Substitutions in a nanobody against an anti-anti-sigma regulatory factor

The target is an anti-anti-sigma regulatory factor from Actinomycetospora, or possibly one domain of it.

Target sequence: MDVEATPAEAVETGNLEQRRRVATAEAVDEALAGARSGRPVVAVRRFGEGALVVALGGHVDHATVRHVEAVLRNLHHLASRHLVVDLTAVRRCDVGLARVLGHARIRCLVDDAAVTVQNLPDELRGEYGHQIGRPASTP

Starting nanobody (VHH), numbered sequentially along the chain: EVQLVESGGGLVQPGGSLRLSCVGSGRSLSSYYMGWYRQAPGQEPEFLARISTSGKIRYADSVKGRFTISRDLAKSTVYLQMDYLKPEDTAVYYCNAISVRSFSQAWGQGTQVTVSS

Structure prediction before any mutation:
Amino acid sequence: MDVEATPAEAVETGNLEQRRRVATAEAVDEALAGARSGRPVVAVRRFGEGALVVALGGHVDHATVRHVEAVLRNLHHLASRHLVVDLTAVRRCDVGLARVLGHARIRCLVDDAAVTVQNLPDELRGEYGHQIGRPASTP
Amino acid sequence: EVQLVESGGGLVQPGGSLRLSCVGSGRSLSSYYMGWYRQAPGQEPEFLARISTSGKIRYADSVKGRFTISRDLAKSTVYLQMDYLKPEDTAVYYCNAISVRSFSQAWGQGTQVTVSS
Repeated sequence: MDVEATPAEAVETGNLEQRRRVATAEAVDEALAGARSGRPVVAVRRFGEGALVVALGGHVDHATVRHVEAVLRNLHHLASRHLVVDLTAVRRCDVGLARVLGHARIRCLVDDAAVTVQNLPDELRGEYGHQIGRPASTP
Repeated sequence: EVQLVESGGGLVQPGGSLRLSCVGSGRSLSSYYMGWYRQAPGQEPEFLARISTSGKIRYADSVKGRFTISRDLAKSTVYLQMDYLKPEDTAVYYCNAISVRSFSQAWGQGTQVTVSS
């Protein structure tokens, strides 16, 4: 998979190491345009001061899910307030993505960072709901 | 799996105080992030406070300065001291345990807090 070769990361002024992992909005939009053919895309960008956006696109197969898991695990300390996972450009996805998103939610929860999943595919709704849980005593 | 039981809720007048307790059993609390949430009818649960495995504490802005989380690991208990209570604090209060190693959460059954003149 050549998703890692995509120029999805960018440098911002300030913390140089963290900035090398975050792309500009323009670079992310260009990478996502390629996802229309089904090519898997994983792109990270900043939104405002406290949010990171991880955009996925194309066919997110089992191998791509493994890559997404690694990306999300390495980014949790960079998301100061909010992690957004944007699935708008996903054409198809392996159901394992739901578990990976649930694990990311747990990591962000203990750091008091919010997680938002945009445009969750219908085939993931049941499994993702199970992964994120709710208070058990709420009938 | 850890089991959690809250107690200490009740009726209190505005400006009053309550101390909630959350007793854990089944596993040591030392390996869990322990927290408090509350939920009013028809609303999503609201995070209030969390104490990490190492003792680092965080509070929601809405309760900072009025609520205090603490724990006694020897008694397997987590506390929420609530001072200067307001009618807006009326809710069911839940204790929560999070393991980042197993990616799991446990919740208590809740204890009702009612702040009313």

All structures and binding outcomes here are computational predictions, and none has been measured.

The starting nanobody is our first reference. What happens if Y33F removes the tyrosine hydroxyl in its CDR1?

Prediction: Affinity is lower. In the reference, Y33 rests against the target's V110, whereas the mutant cannot be placed on the target with confidence. Phenylalanine keeps the aromatic ring, and the hydroxyl has no evident hydrogen bond to the target, so the contacts leave this loss unexplained.

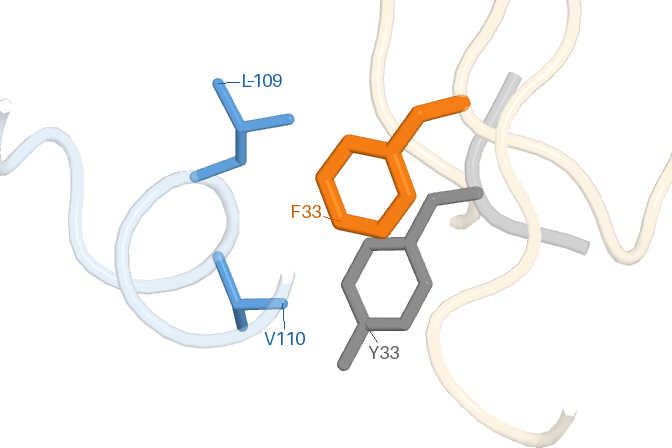
Y33F beside the target's L109 and V110, with the old side chain in gray, the new one in orange and target residues in blue. Here and below, any dashes link polar atoms that lie close in one sampled model; the discussion ignores those that don't recur across predictions.

How does R58H+Q105E fare, with one substitution in CDR2 and one in CDR3?

Prediction: It scores above the reference. The binder's H58 still lies against the target's D112, though without the salt bridge that arginine made. The binder's Q105 touched the target's I106, and as glutamate it forms a salt bridge with the target's R105. Meanwhile the binder's I98 loses touch with the target's V110. The new charge pair plausibly helps, but neither substitution is tested alone. Both are carried into the new reference.

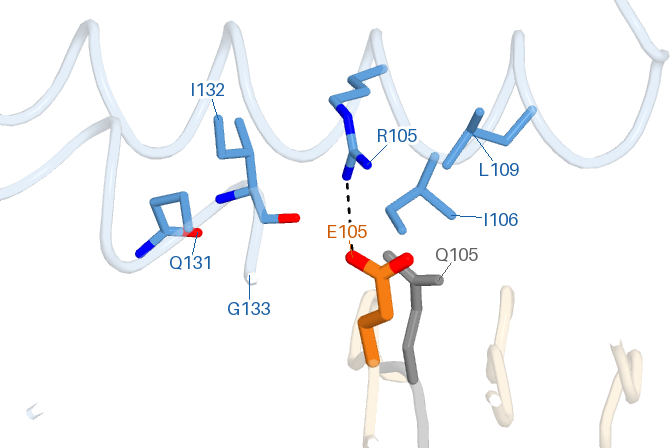
Q105E among the target's R105, I106, L109, Q131, I132 and G133.

What if F103A trims a CDR3 ring down to a methyl group?

Prediction: The mutant is far less likely to bind, by the model. The binder's F103 sits against H103 and I106 on a target helix, and with alanine no reliable pose emerges. A methyl group is probably too short to cover this patch.

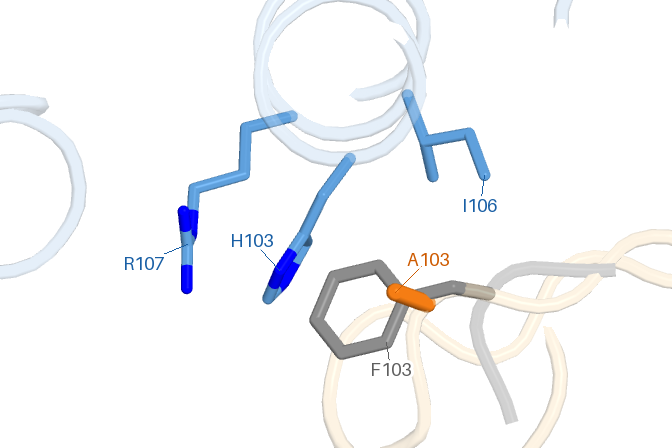
F103A next to the target's H103, I106 and R107.

Suppose we put an acid in CDR1 and a leucine in CDR3. What does Y33E+F103L do?

Prediction: Affinity decreases sharply. The reference has Y33 on the target's V110 and F103 on the target's H103 and I106, while the mutant has no dependable placement. A carboxylate is a poor partner for valine, and leucine has less reach than phenylalanine, but this pair cannot tell us how much each matters.

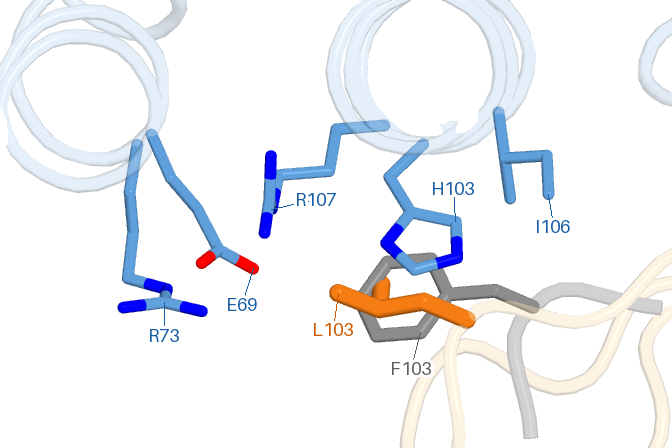
F103L, one of the two substitutions, with the target's E69, R73, H103, I106 and R107.

What comes of R50K, which trades one positive side chain for another in CDR2?

Prediction: The substitution is strongly deleterious. The binder's R50 donates a hydrogen bond to the backbone of the target's L109 and forms a salt bridge with the target's D112. With lysine, the model finds no convincing complex. Charge alone seems insufficient: arginine's broad guanidinium group can engage two partners at once, which lysine's single amino group does less readily.

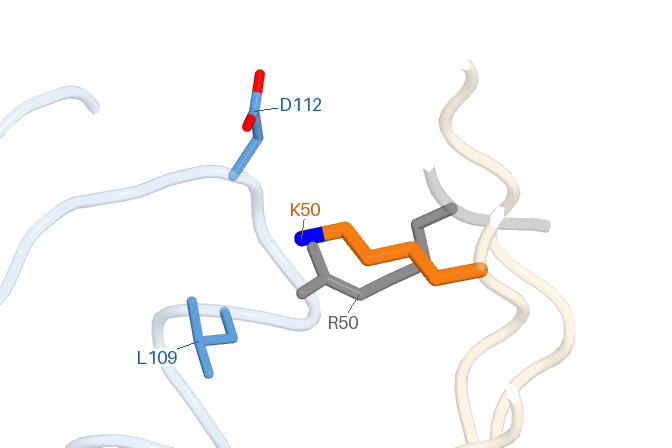
R50K near the target's L109 and D112.

Now take valine in CDR1 and glutamine in CDR2. Where does Y33V+R50Q land?

Prediction: It scores far below the reference. The tyrosine that covered the target's V110 and the arginine that linked the target's L109 and D112 are both gone, and the pose becomes uncertain. Valine is much shorter than tyrosine, and neutral glutamine cannot make a salt bridge. Either loss could be responsible.

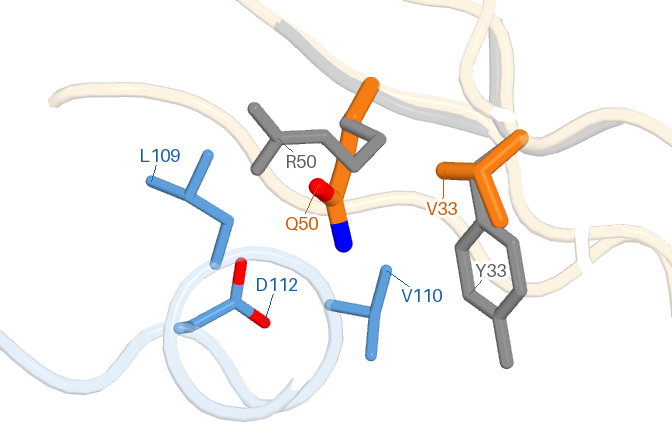
Y33V+R50Q laid onto the reference pose, with the target's L109, V110 and D112.

What about Y33L, an aliphatic side chain facing the target's valine?

Prediction: Affinity is much lower. Leucine is ordinarily a good neighbor for valine, yet replacing the binder's tyrosine on the target's V110 leaves no trustworthy pose. Together with Y33F, this suggests that being hydrophobic is not enough here.

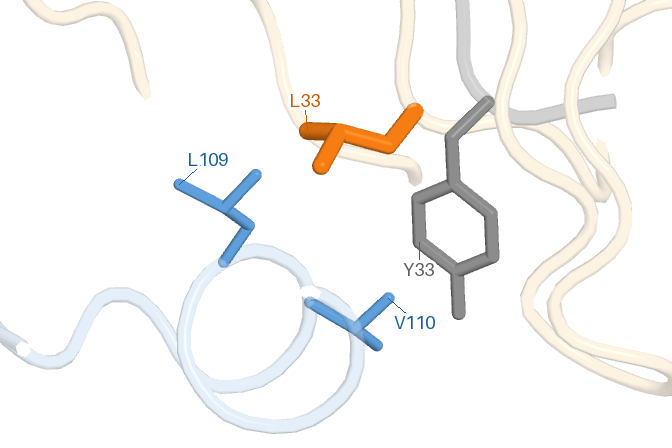
Y33L alongside the target's L109 and V110.

And if R50Y puts an aromatic ring in CDR2?

Prediction: Binding is far less likely, by the model, which cannot settle on a pose. Tyrosine can donate a hydrogen bond, but it has no positive charge for the target's D112, and its rigid ring may not follow arginine's path to the backbone of the target's L109. As with lysine, the likely problem is losing that double attachment.

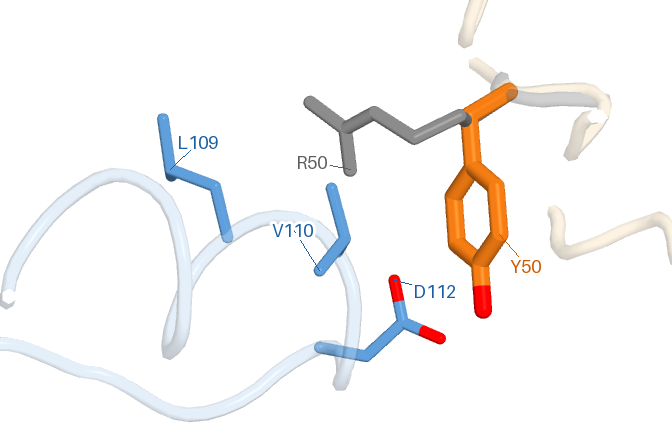
R50Y laid onto the reference pose, near the target's L109 and D112.

How does the CDR1 position respond to a polar amide, Y33Q?

Prediction: Affinity falls steeply. Where the binder's Y33 leaned on the target's V110, the glutamine mutant gives no credible arrangement. A flexible amide presumably cannot reproduce the broad face that tyrosine offers the valine.

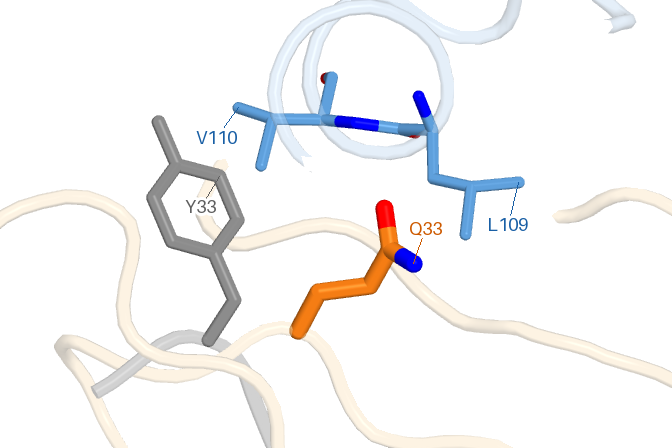
Y33Q with the target's L109 and V110.

What follows from S52K, which lengthens a CDR2 side chain and gives it a charge?

Prediction: Affinity increases. The binder's S52 has no consistent contact with the target, but K52 reaches far enough to hydrogen-bond to the backbone of the target's V110 and form a salt bridge with its D112. The binder's framework W107 also gains a hydrogen bond to the backbone of the target's I132. Two salt bridges disappear, from the binder's R50 to the target's D112 and from the binder's E44 to the target's R134. Lysine appears to take over the acidic partner from R50, and this mutant becomes the reference.

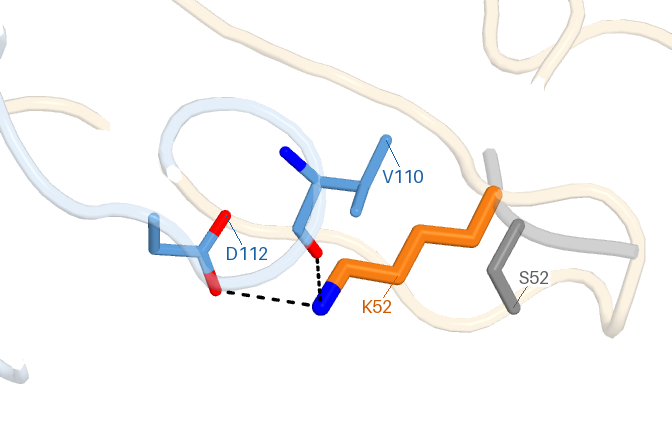
S52K beside the target's V110 and D112.

Consider arginine in CDR1 together with threonine in CDR3. What is the effect of Y33R+S104T?

Prediction: The mutant scores below the reference. The binder's R33 keeps contact with the target's V110, hydrogen-bonds to its backbone and forms a salt bridge with the target's D112, which the binder's R50 also rejoins. Binder position 104 only grazes the target's I106, as serine or threonine. However, the pose shifts, and the binder's H58, V100 and E105 lose their packing against the target's D112, V110 and I106, respectively. The added polar bonds may not repay the lost packing, though we cannot assign the result to either substitution.

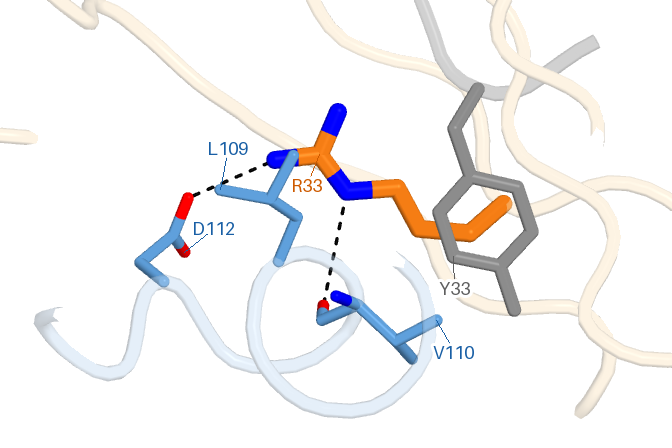
Y33R, one of the two substitutions, with the target's L109, V110 and D112.

What should we expect from R50W+F103T, a large ring in CDR2 and a small polar residue in CDR3?

Prediction: The pair is highly deleterious, and no pose is well supported. In this reference the binder's R50 only brushes the target's L109, while its F103 still covers the target's H103 and I106. Threonine may be too short, as alanine seems to be, and tryptophan may crowd its neighbors. The two effects cannot be separated.

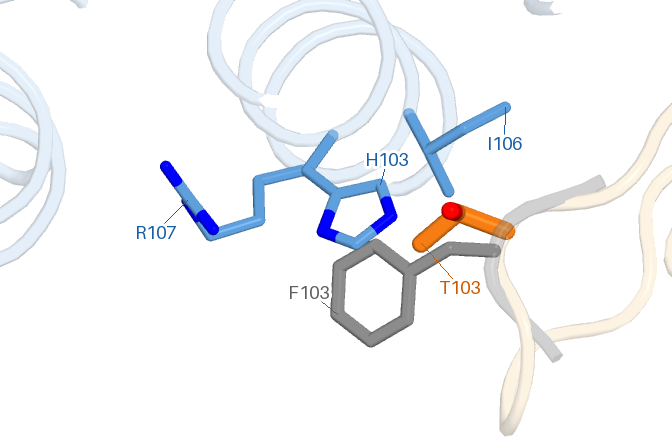
F103T from the double mutant, laid onto the reference pose near the target's H103, I106 and R107.

How does Y33N+K52L, spanning CDR1 and CDR2, compare with the reference?

Prediction: Its affinity is far lower, and its position on the target is unresolved. Leucine can make neither of the bonds that the binder's K52 forms with the target's D112 and V110 backbone, and asparagine offers V110 much less surface than tyrosine did. Both changes could contribute.

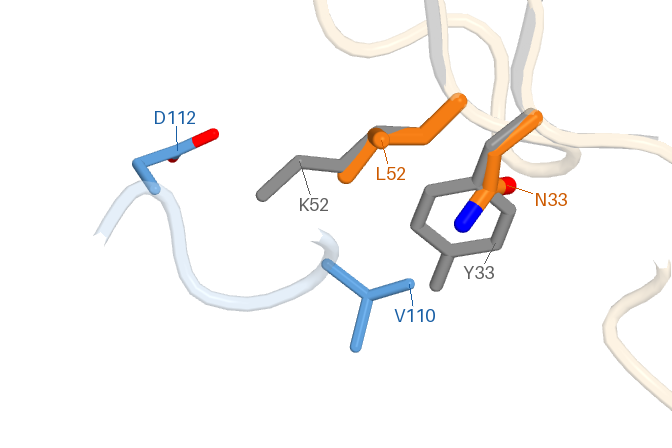
Y33N+K52L laid onto the reference pose, with the target's V110 and D112.

What does F103M do, exchanging the CDR3 ring for an unbranched, sulfur-containing chain?

Prediction: The mutant is more likely to bind, by the model. The binder's M103 meets the same target residues as phenylalanine, H103 and I106, so the contacts alone do not explain the gain. Methionine is long, hydrophobic and flexible, and may fit the helix surface more closely. F103M joins the reference.

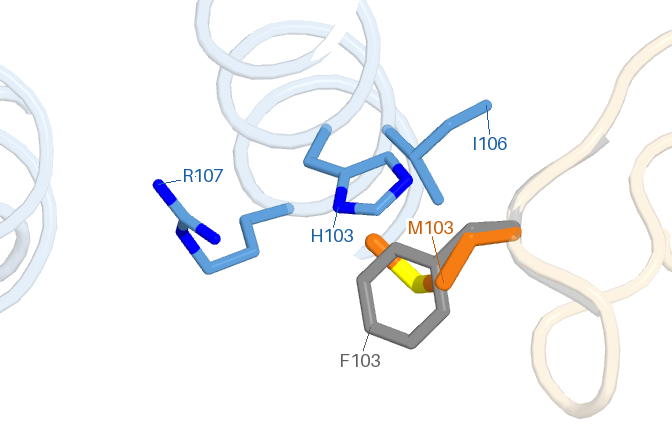
F103M with the target's H103, I106 and R107, the previous binder laid onto the new pose.

What happens when Y33E is made by itself in this reference?

Prediction: Affinity decreases. A pose is still found, but the binder's E33 hardly reaches the target's V110, which tyrosine covered. The binder's R50 gains contact with the target's L109, and its framework Y94 with the target's P135. These apparently do not make up for placing a charged group beside a hydrophobic residue.

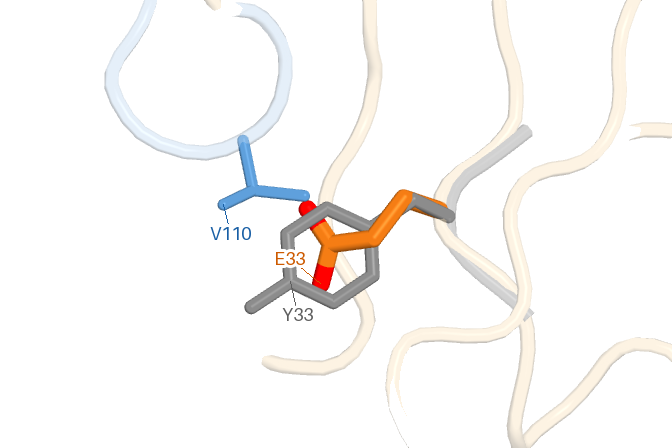
Y33E next to the target's V110.

What results from V100M, a longer hydrophobic side chain in CDR3?

Prediction: The substitution is beneficial. By now the binder's V100 makes only glancing contact with the target's V110. M100 settles against it, and the binder's I98 regains its own contact with that valine. The extra length probably closes a gap in the packing, and the substitution is kept.

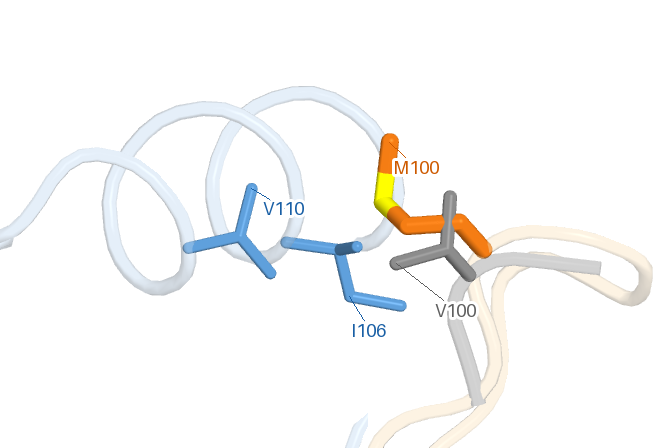
V100M near the target's I106 and V110.

The best design overall is therefore S52K+R58H+V100M+F103M+Q105E. Its predicted affinity is much higher than that of the starting nanobody, and its interface is modelled with confidence.

Final sequence: EVQLVESGGGLVQPGGSLRLSCVGSGRSLSSYYMGWYRQAPGQEPEFLARIKTSGKIHYADSVKGRFTISRDLAKSTVYLQMDYLKPEDTAVYYCNAISMRSMSEAWGQGTQVTVSS

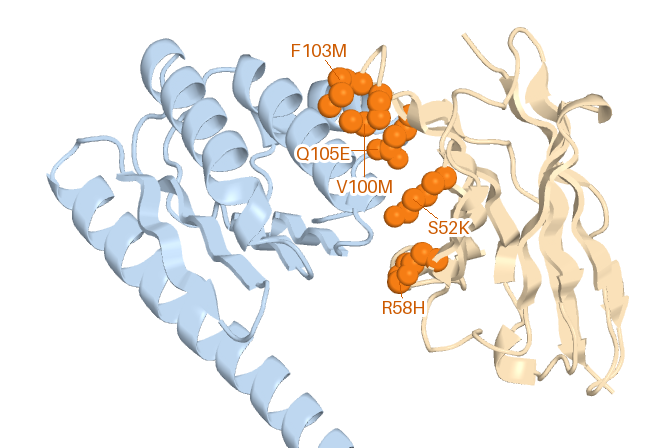
The whole final complex, with the target in pale blue, the binder in pale orange and the side chains that differ from the start as orange spheres.

So what does this target want from a binder? The predictions favor hydrophobic cover for its helical residues H103, I106, L109 and V110. In the binder, I98 spans the target's I106, L109 and V110, methionine at 100 adds to the cover on V110, and methionine at 103 lies on the target's H103 and I106. Binder position 33 favors tyrosine against V110, since every mutant that replaces it scores lower.

Around this patch, the predictions favor complementary charges. The binder's K52 pairs with the target's D112, with the binder's H58 alongside, and the binder's E105 pairs with the target's R105, although H58 and E105 are only tested together. The binder's W107, never varied, hydrogen-bonds to the backbone of the target's I132 and lies against its G133 and R134.

The predictions argue against replacing the binder's Y33, shrinking its residue 103, or adding polar bonds at the expense of packing. They also favor keeping the binder's R50, with the caveat that its single substitutions all precede S52K, after which its direct role fades.